Mutating a minibinder against molybdopterin synthase

The target was the catalytic subunit of molybdopterin synthase from Rhodobacterales, or possibly one domain of it.

Target sequence: MSAPATGLRVVVQEAPFDFGAECAAFAEGRTDMGAVVTFAGMVRDDTGTLDAMEIEHYPGMTERALEGIAAEAQARWSLGEVLVIHRYGRMAPGERIMMVATAAPTAATPSRRPNT

Starting binder, 76 residues: MAEEALETLALLVAEISSNRYRLTDKNGDTTRKSFSRSERRSLFDRLRRVFRSLSPDSVFRFPIGDFDFVITFQAF

This is the structural model for those sequences.
């Protein structure tokens, strides 16, 4: 059984992810990409008093919402690769909660199709 | 192109940030929170400002509420 291979990966998990490894693998071999943006969010302890943050999980709903947003953006803006990782559950200060990575094509190749 | 990637990022982050969360302090006291409307607005404004200041191989770090964010941009 095959899953669609669209360059879209959405992961919602409790376990931590390896941000360095994910960034290194992202869009590897995509020589048609001209720009990569990565984004990460982490637990902040502004006052030094925080023991933990617990992020609620809504199984199915969160995954579907993220998949929908990512797929629509990928199609609308021709993003070659999109990765979303979102954690739930208990995390300590400084732990990474989520990441998003997008790869966009080199801007220099518009094509024009005759009408008729 | 960079604007489209940042708009996509902002929509995904806003969806992720809509989740409710609990903070437990070192005394064991808990507080329930969610990413507020004003914090989401601040995030969108920060992302827009980052977009206007982008340069190749740049990194931007900023705090909003109970979160620290880092954006990295690479152009090839």
């Amino acid at each position: 059984m095959s899953a669609p291979a669209t360059g879209l990966r959405v992961v919602v998990q409790e376990a931590p992810f390896d941000f360095g490894a994910e960034c290194a693998a992202f869009a590897e071999g995509r020589t048609d990409m001209g720009a990569v943006v990565t984004f990460a969010g982490m637990v902040r302890d502004d006052t030094g008093t925080l023991d933990a943050m617990e992020i609620e999980h809504y199984p199915g709903m969160t995954e579907r919402a993220l998949e929908g947003i990512a797929a629509e953006a990928q199609a609308r803006w021709s993003l070659g690769e999109v990765l979303v990782i979102h954690r739930y559950g208990r995390m300590a200060p400084g732990e990474r909660i989520m990441m998003v990575a997008t790869a966009a094509p080199t801007a220099a190749t518009p094509s024009r199709r005759p009408n008729t | 192109m960079a604007e489209e990637a940042l708009e996509t990022l902002a929509l995904l982050v806003a969806e992720i940030s809509s989740n409710r969360y609990r903070l437990t302090d070192k005394n064991g006291d808990t507080t329930r929170k969610s990413f507020s409307r004003s914090e989401r607005r601040s995030l969108f404004d920060r992302l827009r400002r980052v977009f206007r200041s982008l340069s190749p191989d740049s990194v931007f770090r900023f705090p909003i509420g109970d979160f620290d964010f880092v954006i990295t941009f690479q152009a090839f």

The site spanned several target strands and a neighboring helix. The binder's first helix lay against target residues including F39, L66 and V100, while its first and fourth strands paired with the target backbone around E54 and A40. All structures and binding outcomes here were computed, and none was measured. Each trial mutated the best binder so far, called the parent.

Trial 1. Under L to E at position 11, R to A at position 20 and I to L at position 71, predicted binding was better. The binder's loop residue A20 kept its backbone pairing with target E56 and added a backbone hydrogen bond to target Y58. In the fourth strand, L71 reached target V37 as well as F39, perhaps filling that greasy surface better. Position 11 still only grazed the target, and binder R32 gained a salt bridge to target E56. No mutation could be credited alone, and all three were carried forward.

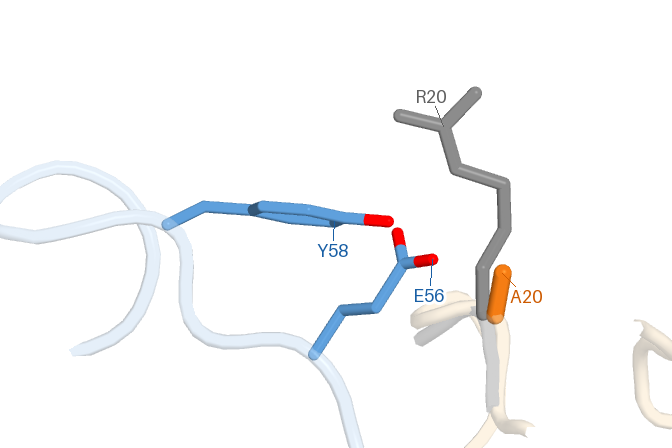
R to A at position 20 near target E56 and Y58, with the old side chain gray, the new one orange and target residues blue. The close-ups each come from a single predicted structure, whose polar contacts are dashed; the text counts only contacts that most of the models share.

Trial 2. The bottom line on F to L at position 73 and F to A at position 76 was poorer predicted binding. These rings near the binder's end had covered target G34 through V37. L73 only brushed the surface, and A76 kept its backbone bond and touched target M33 but lost A35 and V36. The smaller side chains probably buried too little. The parent stayed.

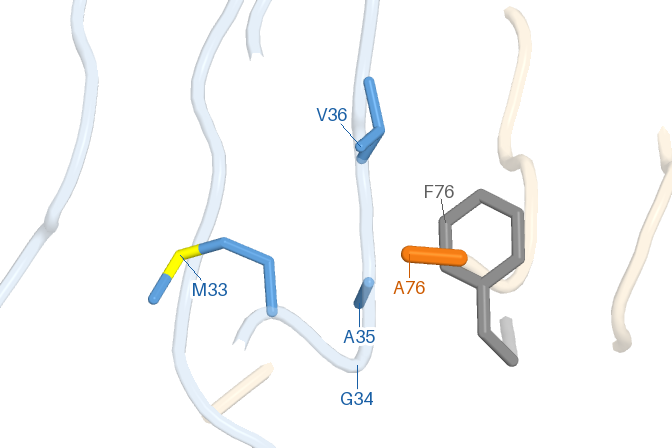
F to A at position 76, beside target M33, G34, A35 and V36.

Trial 3. With V to D at position 13, I to M at position 16 and F to L at position 73, the modelled binder held the target less firmly. In the first helix, D13 lost touch with target F39, and M16 with target L66. L73 retained target V37 but not A35. Placing a charge beside a hydrophobic face was a plausible cost, though not an isolated one. The mutations were dropped.

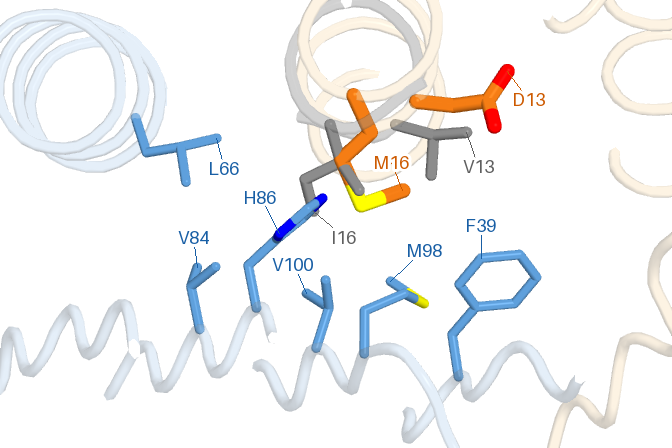
I to M at position 16 and V to D at position 13, near target F39, L66, H86 and M98.

Trial 4. When I to Y at position 16 and Y to I at position 21 were applied, predicted binding weakened greatly. Binder I16 had nestled among target L66, H86 and M98, whereas Y16 made no lasting contact, suggesting that the ring did not fit. In the first strand, I21 kept target M53 but lost I55. Neither mutation was kept.

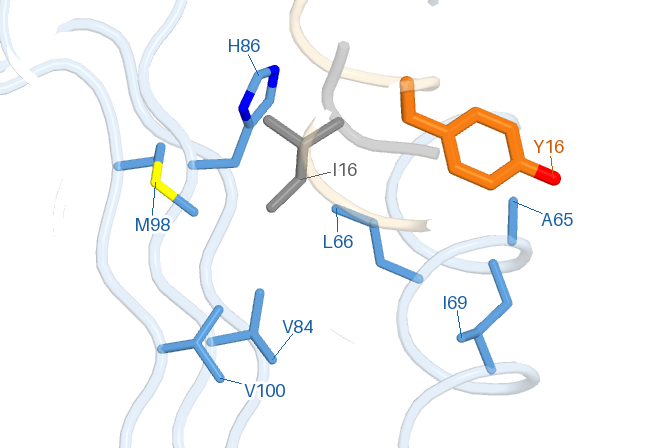
I to Y at position 16, with target L66, H86, M98 and their neighbors.

Trial 5. Under Y to I at position 21 and F to L at position 67, computed binding was worse. Binder I21 still met target M53 and I55, and L67 still met target M53 and I97, so their partners did not explain the result. Smaller side chains may have covered the patch less fully, and binder L43 and F62 also lost target F39. The parent stood.

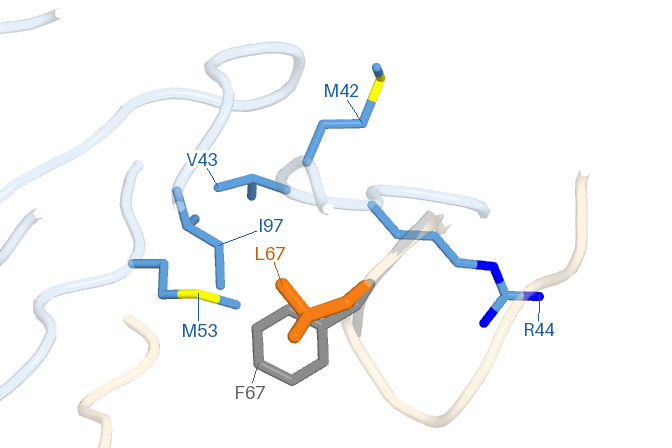
F to L at position 67, near target M53 and I97.

Trial 6. For Y to L at position 21 and F to Y at position 76, the bottom line was poorer predicted binding. Binder L21 kept target I55 but lost M53, while Y76 held its backbone bond but lost target A35. Every aliphatic replacement of Y21 had fared badly, hinting that its broad ring mattered, although each came with another mutation. Both changes were discarded.

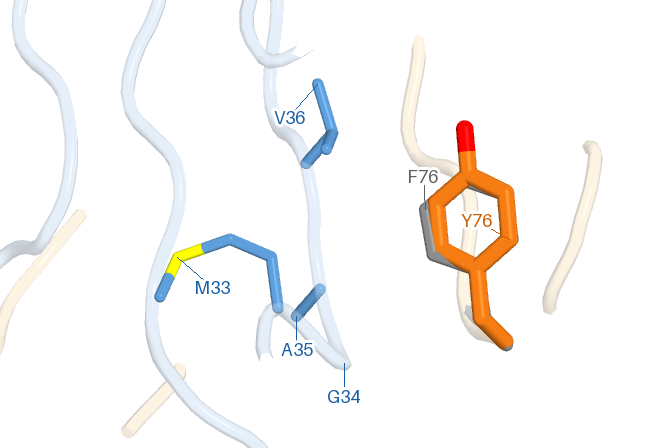
F to Y at position 76, beside target M33 through V36.

Trial 7. With A to Q at position 5 and P to S at position 63, the binder was predicted to hold the target more firmly. In the first helix, A5 had hardly reached the target. The longer Q5 lay against target V37 and A104 and hydrogen-bonded to T102 and to the backbones of A35 and T102. Binder S63 touched target R44 as proline had. The amide's new bonds were the likelier explanation, though it was not tested alone. This variant became the parent.

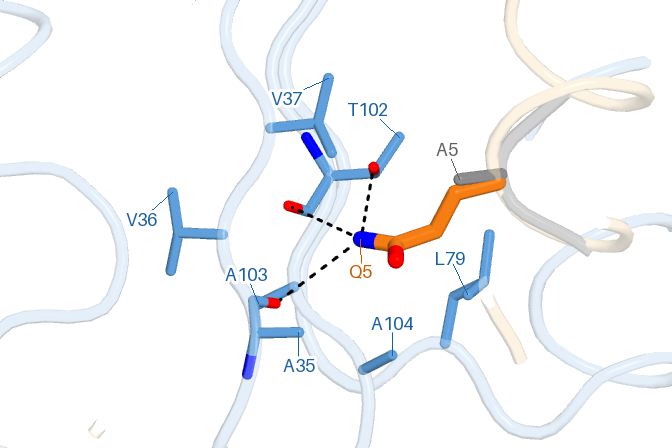
A to Q at position 5, among target A35, V37, T102 and A104.

Trial 8. When D to S at position 68 and Q to R at position 74 were applied, predicted binding persisted essentially unchanged. Binder S68 gave up the salt bridge to target R44, but both fourth-strand positions kept their backbone bonds, to target M42 and V36 respectively. Such bonds do not require a particular side chain, which may explain the tolerance. The parent was retained.

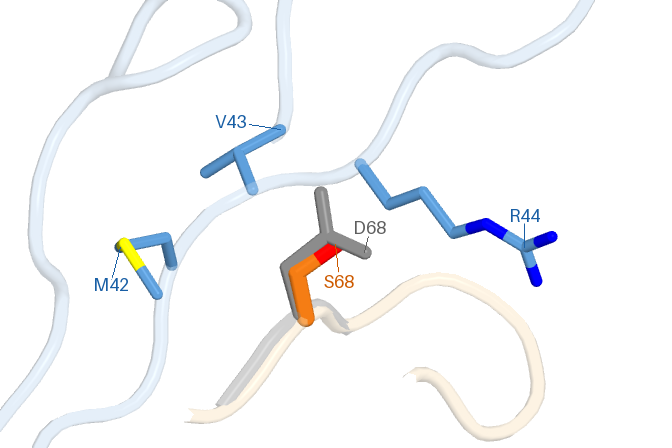
D to S at position 68, beside target M42, V43 and R44.

Trial 9. Under D to L at position 25, N to G at position 27 and D to S at position 68, modelled binding was about the same. Binder L25 settled against target L50, which aspartate had only skimmed, while position 27 had no stable contact before or after. The salt bridge to target R44 again disappeared without evident cost. Nothing was carried forward.

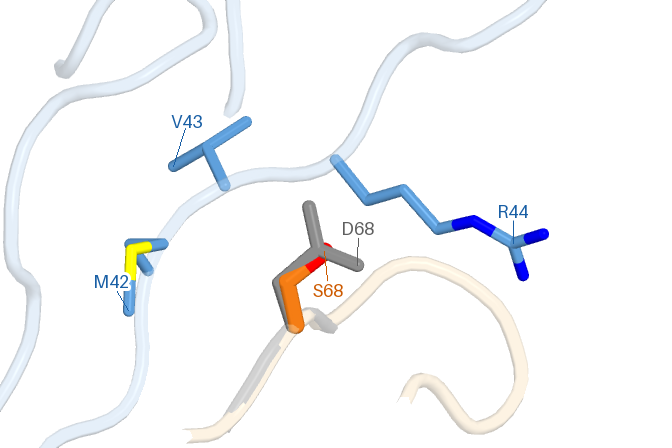
D to S at position 68, with target M42 through R44.

Trial 10. The bottom line on L to F at position 9, D to N at position 68 and L to T at position 71 was poorer computed binding. Binder F9 spread onto target V37, T38 and T102, but binder Q5 lost its bond to the T102 backbone, possibly through crowding. The small, polar T71 scarcely reached target V37 and F39, and N68 lacked the salt bridge. Wider contact at one position had not ensured a better interface, and the parent stayed.

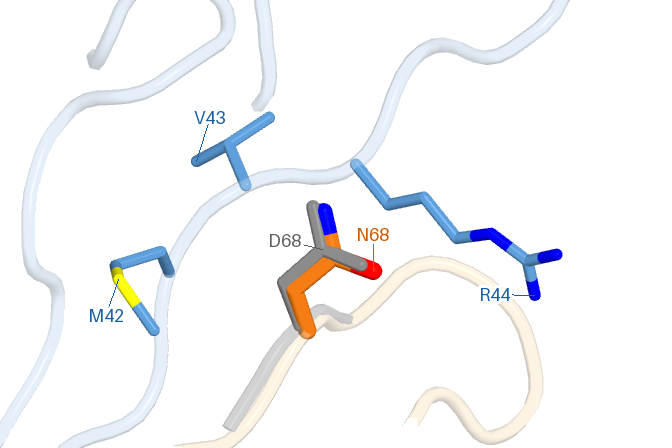
D to N at position 68, beside target M42 and R44.

Trial 11. With T to V at position 8 and L to I at position 9, the modelled binder held the target about as firmly. Binder V8 kept target A73 but lost L79, while I9 added target V37 to F39 and V100. These similarly sized replacements apparently preserved the helix's fit. Neither was adopted.

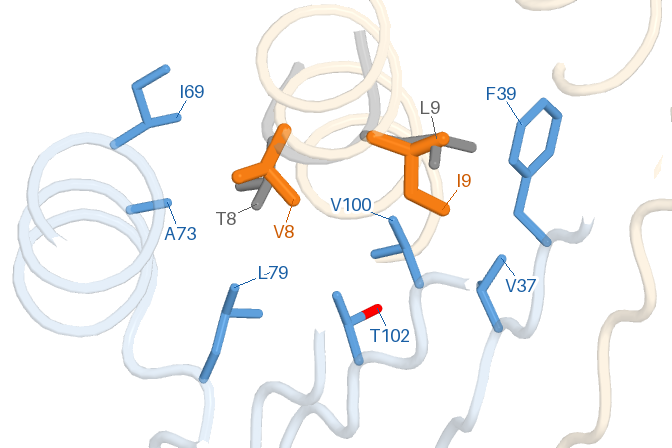
T to V at position 8 and L to I at position 9, near target V37, F39, A73, L79 and V100.

Trial 12. When D to S at position 68 and V to R at position 70 were applied, predicted binding stayed about level. Binder R70 lost valine's packing against target A40 and M42 and came near the like charge of target R96. Both mutated positions kept their backbone pairing, which seemingly mattered more than their side chains. The parent remained.

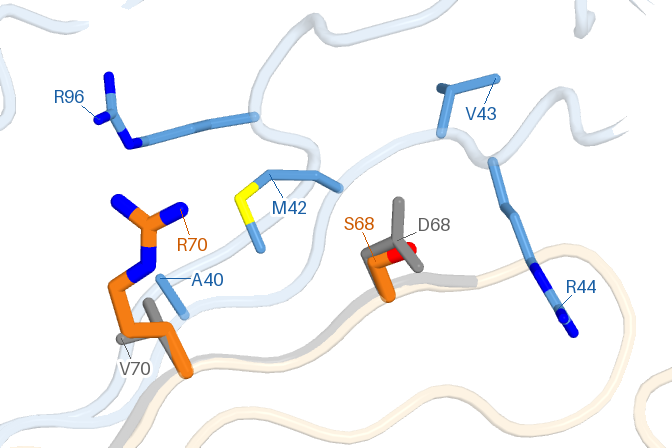
D to S at position 68 and V to R at position 70, near target A40, M42, R44 and R96.

Trial 13. Under E to R at position 7, D to R at position 29 and D to N at position 66, computed binding was largely unaffected. Binder position 7 leaned on target W77 with either charge, and position 29 stayed clear of the interface. The loop residue N66 added a hydrogen bond to the target R44 backbone, without a net benefit. The mutations were set aside.

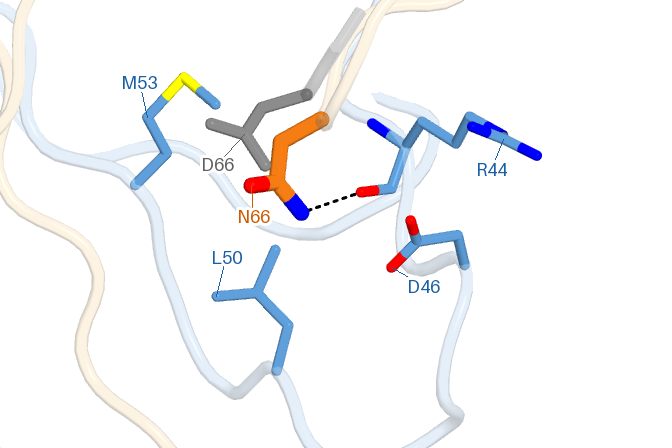
D to N at position 66, near target R44 and D46.

Trial 14. For A to K at position 20 and K to W at position 26, the bottom line was little change in predicted binding. Binder K20 kept alanine's contacts, suggesting that smallness was not needed there. W26 still lay along target T49, L50 and D51, exchanging a hydrogen bond to the G48 backbone for one to the L50 backbone. The parent was kept.

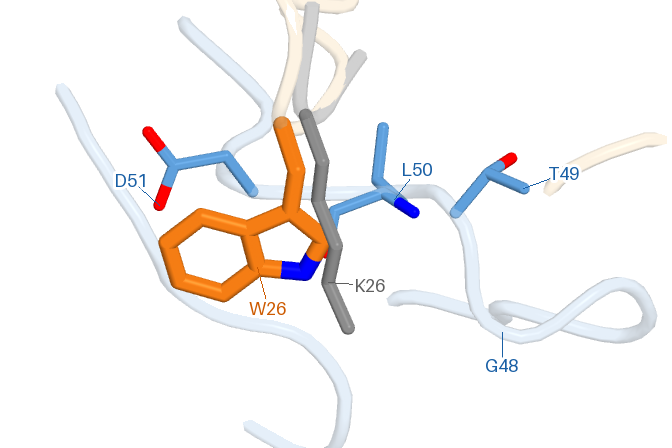
K to W at position 26, beside target G48 through D51.

Trial 15. With E to M at position 7, K to Y at position 26 and F to R at position 67, the binder was predicted to hold the target far less firmly. No reliable placement emerged, so new contacts could not be read. Positions 7 and 26 had tolerated other mutations, casting suspicion on R67, which put a charge where a ring had met hydrophobic target M53 and I97. The variant was dropped.

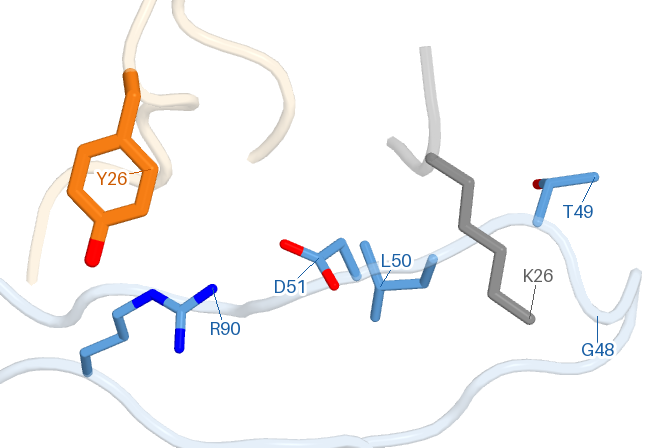
K to Y at position 26, laid onto the parent's pose near target T49, L50 and D51.

Trial 16. When L to G at position 23 and D to Y at position 68 were applied, predicted binding weakened. Glycine removed the side chain that had rested against target L50 and M53, and may have loosened the first strand, since binder K26 also lost packing. Y68 kept target M42 but lost R44. Serine had lost R44 harmlessly, so G23 seemed the likelier cause. The parent stood.

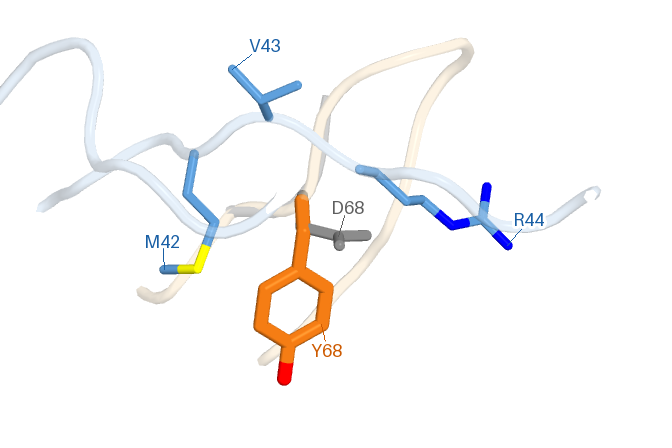
D to Y at position 68, beside target M42, V43 and R44.

Trial 17. Under E to I at position 4, D to V at position 25 and F to Q at position 69, predicted binding was far worse. The binder's position was too uncertain to assign contacts. In the parent, E4 had touched target W77, D25 had been marginal, and F69 had covered target F39 and G41. Replacing that ring with a polar amide was a plausible but unproven cause. None of these mutations was kept.

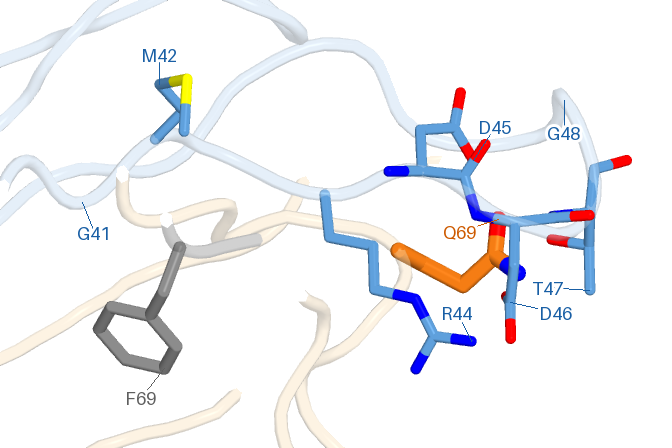
F to Q at position 69, laid onto the parent's pose near target G41, M42 and R44.

The best design overall came from trial 7. It carried Q5, E11, A20, S63 and L71, and had a confidently modelled interface and better predicted binding than the start.

Final binder: MAEEQLETLAELVAEISSNAYRLTDKNGDTTRKSFSRSERRSLFDRLRRVFRSLSPDSVFRFSIGDFDFVLTFQAF

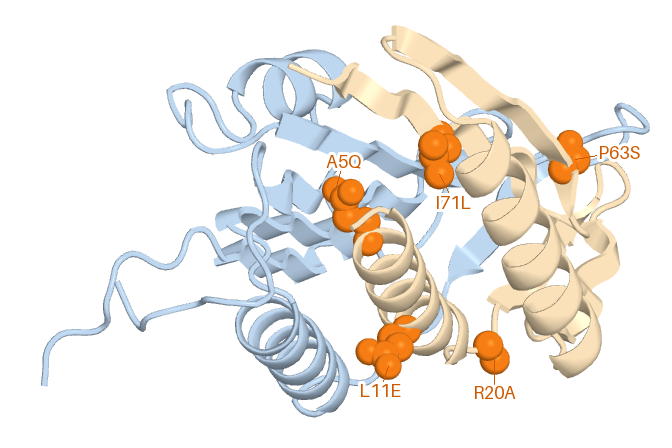
The whole final complex, with the target pale blue, the binder pale orange and side chains that differ from the start as orange spheres.

The predictions favored a hydrophobic helix face flanked by strands paired with the target backbone, although mutations always came in groups, leaving individual roles inferred. On the binder's helix, they favored medium aliphatic side chains at positions 9, 13 and 16, facing target F39, V100, L66 and M98, with glutamine at position 5 bonding to target A35 and T102. Along the strands and tail, they favored aromatic rings at 21, 67, 69, 73 and 76 and leucine at 23 and 71, covering target V37, F39, M53 and nearby residues.

Binder positions 20, 26, 66, 68, 70 and 74, which bonded through their backbones, accepted other side chains, and the salt bridge to target R44 appeared dispensable. The predictions argued against charged or polar residues at 13, 67, 69 and 71, bulky rings at 9 and 16, and shrinking the side chains that covered the target's hydrophobic patches.